The target is the low molecular weight phosphotyrosine protein phosphatase of Dimorphilus gyrociliatus.

Target sequence: MKILFVCLGNICRSTMAEAVMKNICSTKNLTGWEVDSCGTSDYNIGKQPYHLTLRTLKEHGIKDFRHKARQIRSSDFTEFDHILVMDHNNLSDVKYEAPKDCPANIEMLTAYDPQKAPYIVDPYYEEDSVFEDVYQLISRCCVKFVETYSKNK

Starting minibinder sequence: SKRIKKLLTEEDKEILIDAIKQFIEIIKETGDVEKASEEFNKQKEKLIEKGLSEVALDFIQQQIYYLKNAWRRGEITAEEAIELARELIEFLEN

Folding the sequences together gives this model.
Amino acid sequence: MKILFVCLGNICRSTMAEAVMKNICSTKNLTGWEVDSCGTSDYNIGKQPYHLTLRTLKEHGIKDFRHKARQIRSSDFTEFDHILVMDHNNLSDVKYEAPKDCPANIEMLTAYDPQKAPYIVDPYYEEDSVFEDVYQLISRCCVKFVETYSKNK
Amino acid sequence: SKRIKKLLTEEDKEILIDAIKQFIEIIKETGDVEKASEEFNKQKEKLIEKGLSEVALDFIQQQIYYLKNAWRRGEITAEEAIELARELIEFLEN
Repeated sequence: MKILFVCLGNICRSTMAEAVMKNICSTKNLTGWEVDSCGTSDYNIGKQPYHLTLRTLKEHGIKDFRHKARQIRSSDFTEFDHILVMDHNNLSDVKYEAPKDCPANIEMLTAYDPQKAPYIVDPYYEEDSVFEDVYQLISRCCVKFVETYSKNK
Repeated sequence: SKRIKKLLTEEDKEILIDAIKQFIEIIKETGDVEKASEEFNKQKEKLIEKGLSEVALDFIQQQIYYLKNAWRRGEITAEEAIELARELIEFLEN
């Protein structure tokens, strides 16, 4: 299973989702699963995750997460099985760049939310406490995603 | 949302409003939101030299990015992009 998380800048939401999914895969011994993240924009290429992203992950026991921000590229649509986006702007941008008969499944990460949240807000401009809310939403979506696709292993 | 106003200084708001007005004028002159976005990108270093904060630059880049891409996809017209940019000025003024 190859999973790509996508947001605008690749420093908050998509990096948090990558770290959370990698931690779930490690805890459940899903050794055949590959997880990465990228952004729709080129604004942050080469940067590490935002400090509040890293702090929130550390508060949940996910330490030493590293990632260099990158932009989505054409090979991502053939290399990944699932491309999971954070909000409707991400969805529109990724679908616009996708090949006509795209082999990857492009969908909202919140499609897996048992509580049916409509999207994952960008916490960058919000109060620091919103990073925890975003973590909780991402975490329950990732848990449900793994439950959906790991049972037929 | 309303939290961005608390992160922006009054100097940030003044610089942003001027930059958005220039962005609007280029759309009015050309009908081309992508060209207006390209001209904004040429001004980024000048905005930083005027004292624009990093959070303010990130905010305006994001807003211009969404307008440009919605226009590229045919979801909005050039006139609609102008109106949305004017609403952003009003948001910064209030």

Every structure and every effect on binding described here is a computational prediction, not a measurement.

## Variant 1

The variant carrying V55I and E75M is predicted to bind better and becomes the running best. On the binder's fourth helix, V55 rests against target Y125, whereas the larger I55 reaches target Y124 as well. Binder loop residue 75 gives up a glancing contact with target S92. The wider hydrophobic contact plausibly outweighs losses elsewhere, including the salt bridge from binder R72 to target E97, although neither replacement is tested alone.

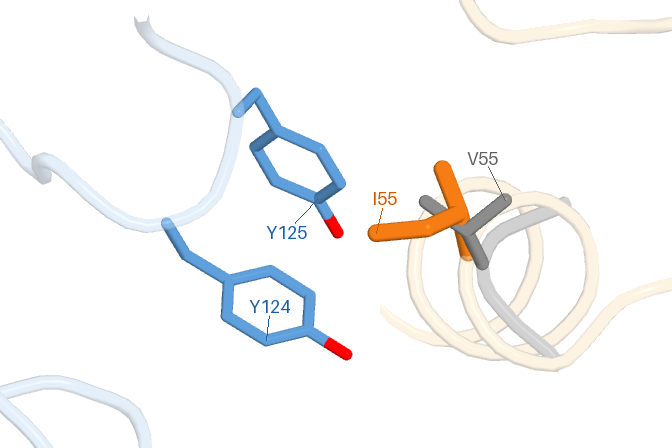
V55I beside target Y124 and Y125, with the old side chain in gray, the new one in orange and target residues in blue. In every panel, a dashed line is a polar contact in that particular model; the text goes by what most predictions agree on, which may be fewer bonds.

## Variant 2

With N41K, Y65F and N69Q, the modelled grip on the target is tighter than before, and all three carry forward. K41, on the third helix, gains a salt bridge to target D42. On the fourth helix, F65 still lies against target L8, T40 and S41 but, lacking a hydroxyl, loses the hydrogen bonds to target T40 and D93. The longer Q69 now hydrogen-bonds to D93, perhaps compensating, and binder R72 recovers its salt bridge.

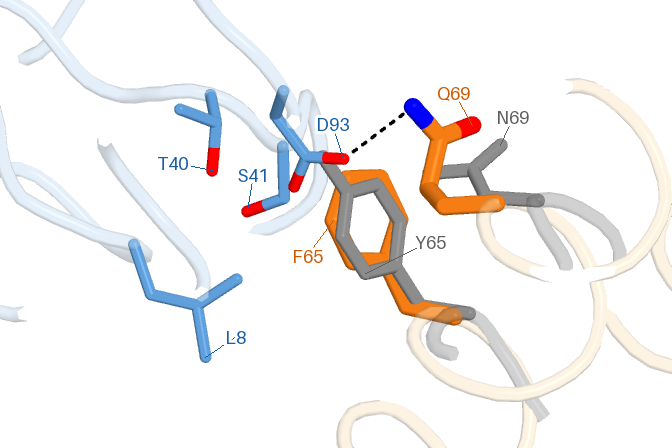
Y65F and N69Q with target L8, T40, S41 and D93.

## Variant 3

R3L with F65M probably impairs binding severely, according to the prediction. In the running best, R3 on the first helix pairs with target E127, and F65 covers target L8, T40 and S41. The variant cannot be placed reliably on the target, so it offers no new contacts to interpret.

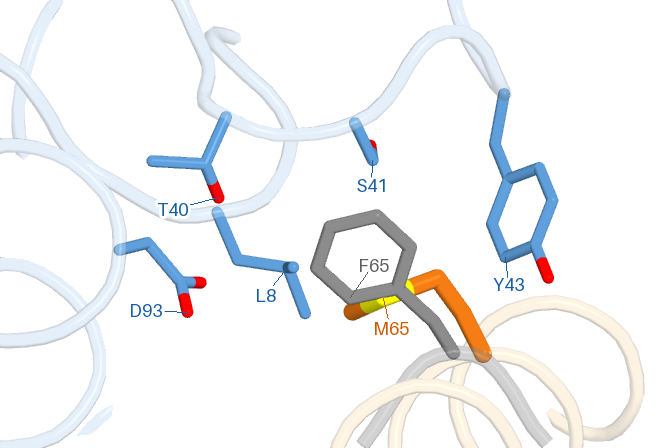
F65M with target L8, T40, S41, Y43 and D93.

## Variant 4

For R3E with Y66M, the prediction in short is worse binding. E3 replaces a salt bridge to target E127 with a close approach of negative charges, while M66 only grazes target N89, against which the tyrosine rests. Either repulsion or lost packing could be responsible.

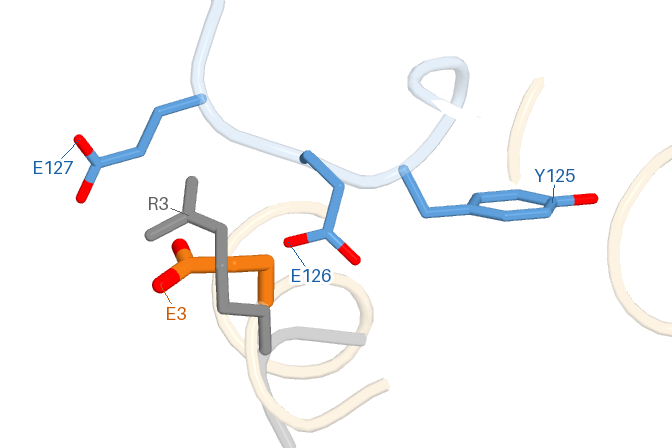
R3E near target Y125, E126 and E127.

## Variant 5

Together, Q62I, Q69R and R73Q greatly compromise predicted affinity. All lie on the fourth helix. I62 touches target L8 and Y125 but lacks the glutamine's hydrogen bond to Y125. The salt bridge to target D93 moves from binder position 73 to 69, and binder R72 loses a backbone hydrogen bond with target Y96. The relocated charge apparently cannot offset these losses.

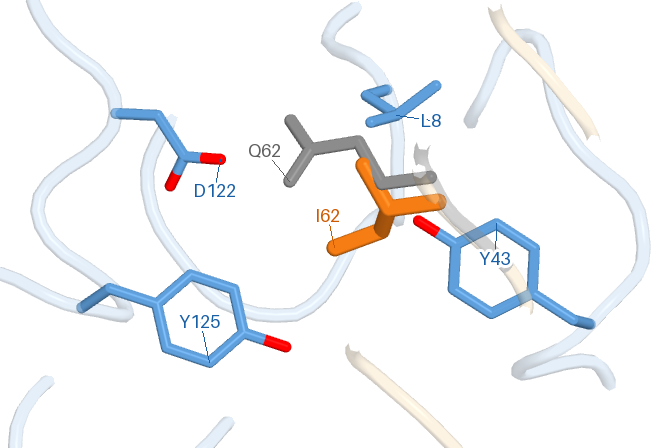
Q62I among target L8, Y43, D122 and Y125.

## Variant 6

If S1R, K41Y and F59L are introduced, the running best is expected to remain by far the better binder. Y41 forfeits the salt bridge to target D42, and the binder's first residue loses a faint contact with target E126. L59, on the fourth helix, preserves both contacts with target Y125, though it may cover that ring less well than phenylalanine. Binder Q62 also loses its hydrogen bond to Y125.

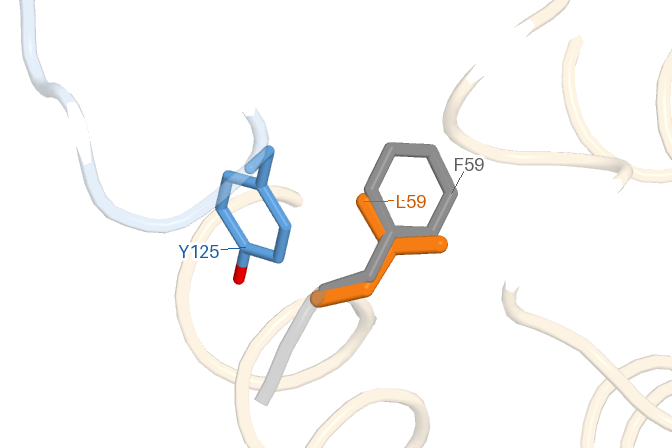
F59L against target Y125.

## Variant 7

The variant with S37E and F59W is one to keep: it is predicted to bind better and becomes the running best. S37, on the third helix, has no lasting contact, whereas the longer E37 hydrogen-bonds to target Y43. W59 retains the packing and backbone hydrogen bond with target Y125. Its broader ring may help, but the two contributions cannot be separated.

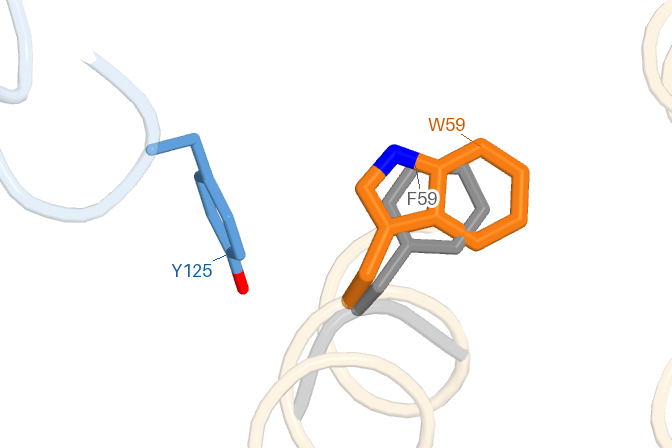
F59W against target Y125.

## Variant 8

With S1A and Q61E, the computed grip is looser than before. A1 loses only a marginal contact with target E126. E61, on the fourth helix, stays against target Y43 but loses a backbone hydrogen bond with it. Placing a charge against this ring may also carry a desolvation cost.

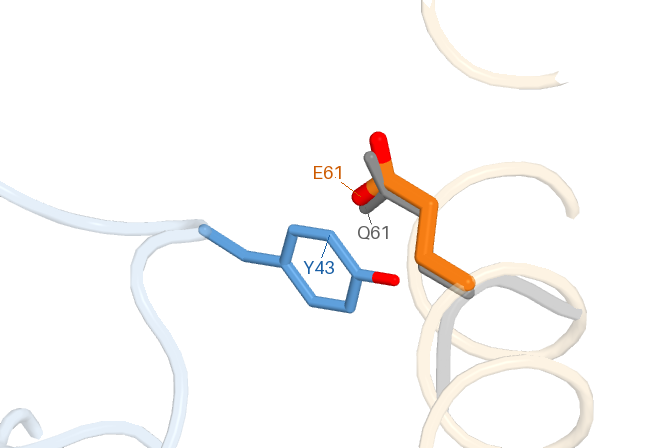
Q61E beside target Y43.

## Variant 9

D58E with Q69K probably makes no difference to binding, as modelled, and neither is retained. On the fourth helix, E58 exchanges hydrogen bonds with target Y124 and Y125 for one with target N44, while K69 turns the hydrogen bond to target D93 into a salt bridge. Binder E37 and K41 lose contact with target Y43. Gains and losses may simply cancel.

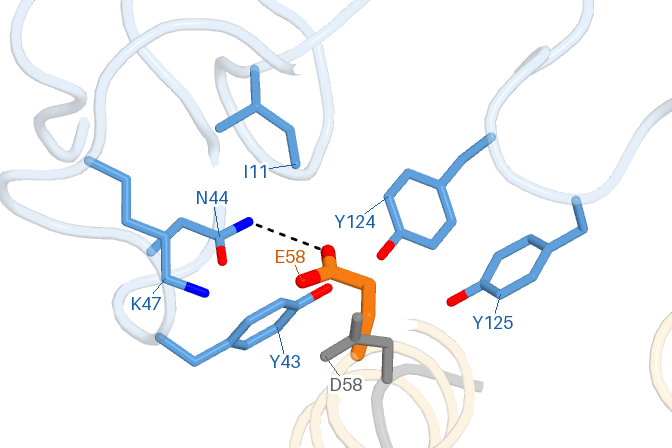
D58E with target Y43, N44, Y124, Y125 and nearby residues.

## Variant 10

For Q62D, the prediction in brief is better binding, and this variant becomes the running best. Like the glutamine, D62 contacts target L8 and Y125 and hydrogen-bonds to Y125. It also brings a negative charge near target D122, which would ordinarily be unfavorable. The contacts do not explain the gain.

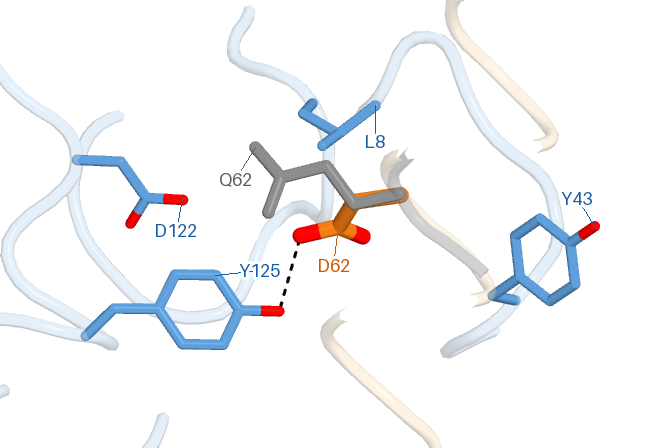
Q62D among target L8, Y43, D122 and Y125.

## Variant 11

The R3Y replacement leaves predicted affinity about the same and is not carried forward. By this stage R3 lies against target E126 and E127 without a salt bridge. Tyrosine reproduces that packing, and binder S1 gains a hydrogen bond to E126, so a positive charge seems dispensable here.

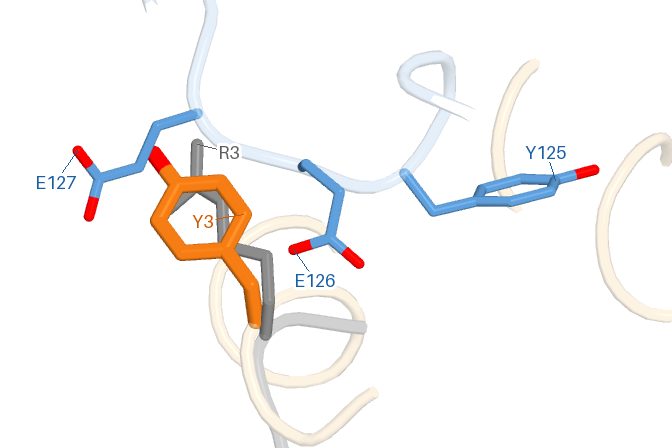
R3Y near target Y125, E126 and E127.

## Variant 12

If F65M is made alone, the running best is predicted to stay much the better binder. F65 now spans target L8, T40, S41 and Y43, of which methionine keeps only Y43. Binder K41, Y66 and Q69 also lose packing contacts. A flat, rigid ring appears to fill this site and support its neighbors as a flexible chain cannot, which may also account for variant 3.

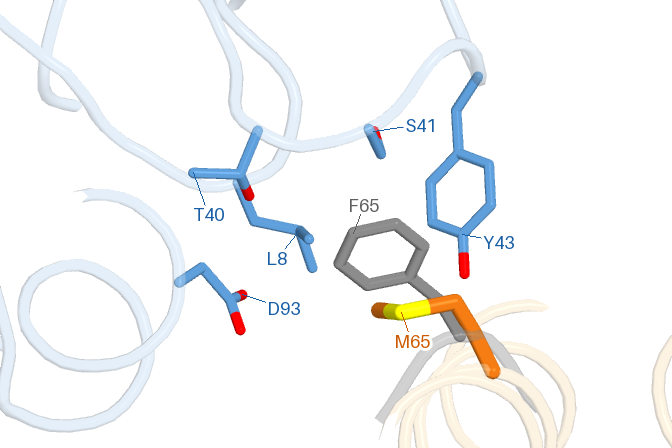
F65M among target L8, T40, S41, Y43 and D93.

## Variant 13

The variant combining K44V, D62F and Q69N is dropped, with far worse predicted binding. F62 touches target L8 and Y43 but abandons target Y125, and the shorter N69 loses the hydrogen bond to target D93. V44, on the third helix, gives up only a light touch on target Y43, so the other two replacements are likelier causes.

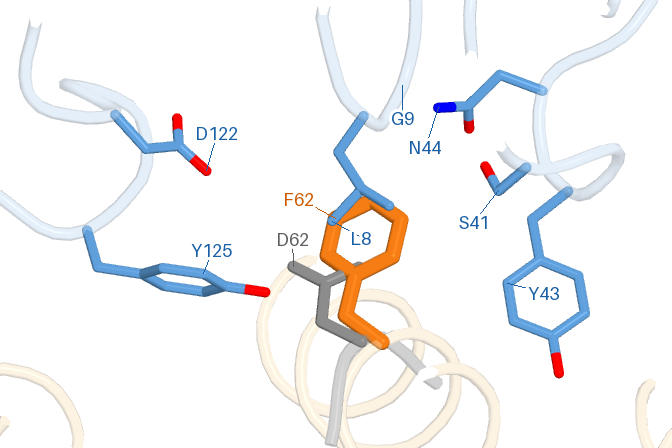
D62F with target L8, Y43, D122, Y125 and nearby residues.

## Variant 14

With R72Y and R73A, the expected hold on the target is weaker than before. Both fourth-helix positions still contact target Y96, but the salt bridges from binder R72 to target E97 and from binder R73 to target D93 disappear, as does contact with target S92. Packing alone seems a poor substitute for charge pairing on this acidic helix.

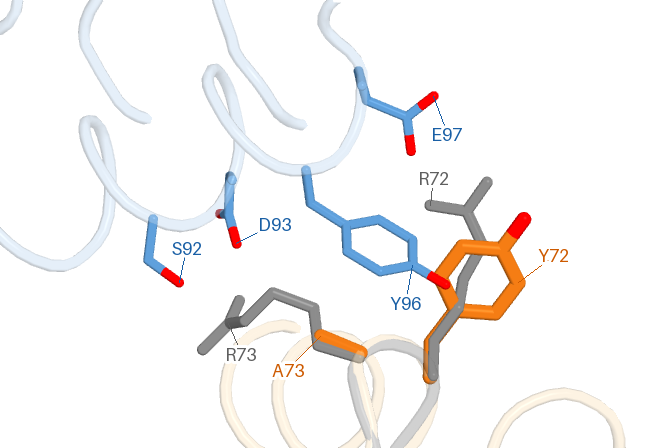
R72Y and R73A facing target S92, D93, Y96 and E97.

## Variant 15

E37Y is predicted to impair binding greatly. The glutamate's hydrogen bond to target Y43 is lost, and the tyrosine merely brushes target D42 and Y43. Binder R3, I4 and K41 also lose contacts, while binder D58 and D62 gain some, suggesting that the bulky ring shifts how the binder sits.

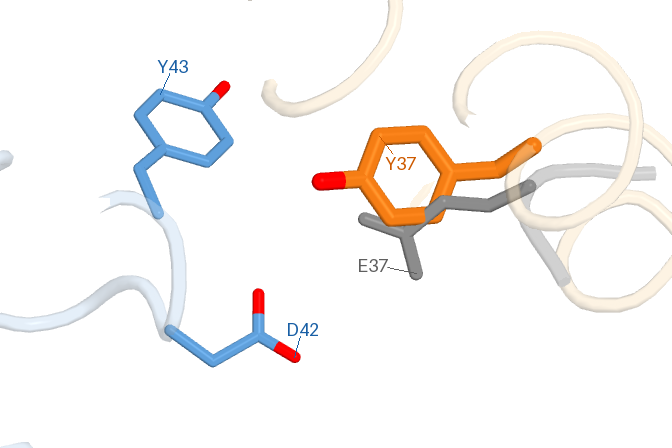
E37Y beside target D42 and Y43.

## Variant 16

For K41Y, S53T and Y66H, the computed verdict is worse binding. Y41 gains a hydrogen bond to target Y43 but, as in variant 6, loses the salt bridge to target D42. Loop residue T53 makes no stable contact, and H66 still meets target L8 and N89. The missing salt bridge is the most visible explanation, though it is not isolated.

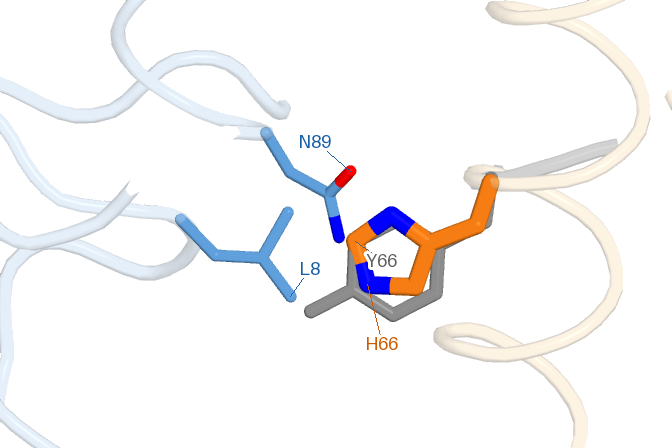
Y66H with target L8 and N89.

## Variant 17

Together, F65L, Y66I and R73E sharply reduce predicted affinity. L65 no longer reaches target L8 or T40, and I66 leaves L8 and scarcely meets target N89. E73 sets a like charge beside target D93 in place of a salt bridge, and binder Q69 loses its hydrogen bond there. Poorer packing and repulsion probably both contribute.

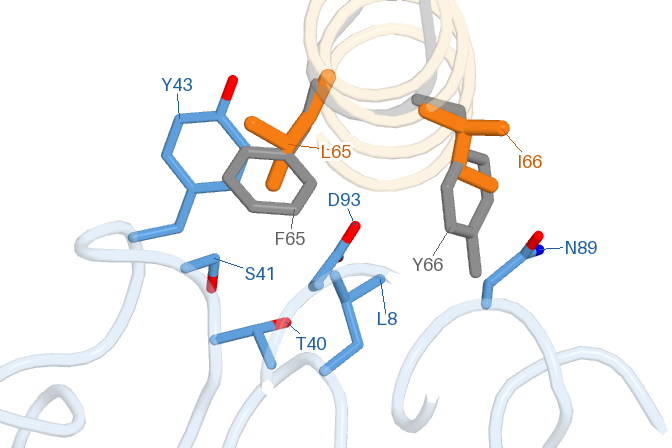
F65L and Y66I with target L8, T40, S41, Y43, N89 and D93.

## What the target asks of a binder

The best design overall is variant 10, which carries S37E, N41K, V55I, F59W, Q62D, Y65F, N69Q and E75M. Its interface is modelled with confidence, and it is predicted to bind far better than the starting design.

Final sequence: SKRIKKLLTEEDKEILIDAIKQFIEIIKETGDVEKAEEEFKKQKEKLIEKGLSEIALDWIQDQIFYLKQAWRRGMITAEEAIELARELIEFLEN

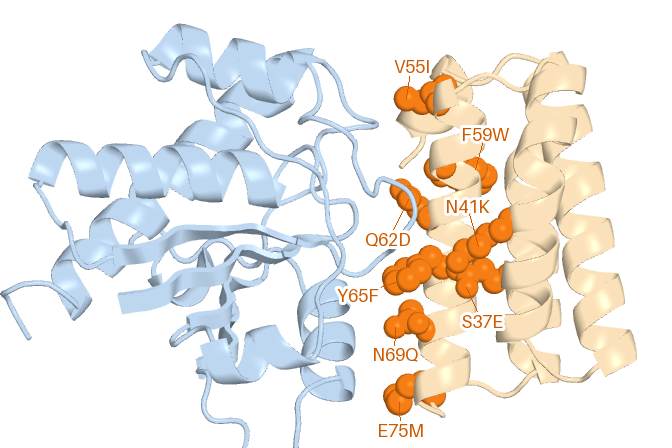
The final complex, with the target in pale blue, the binder in pale orange and side chains that differ from the start as orange spheres.

The binder's fourth helix carries most of the interface. At its center, the predictions favor phenylalanine at position 65, against target L8, T40, S41 and Y43, and more tentatively tyrosine at 66. Around target Y124 and Y125 they favor large hydrophobic side chains at binder positions 55 and 59, with a hydrogen-bonding aspartate at 62. The target's acidic helix is best met by glutamine at binder position 69 and arginines at 72 and 73. On the third helix, glutamate at 37 and lysine at 41 suit target Y43 and D42, while position 3 on the first helix accepts arginine or tyrosine.

The clearest choices to avoid are methionine at 65 and tyrosine at 37, each predicted to be very costly on its own. Combined replacements argue less directly against acidic residues at binder positions 3, 61 and 73, hydrophobic residues at 62, and removal of the positive charges facing target D42, D93 and E97.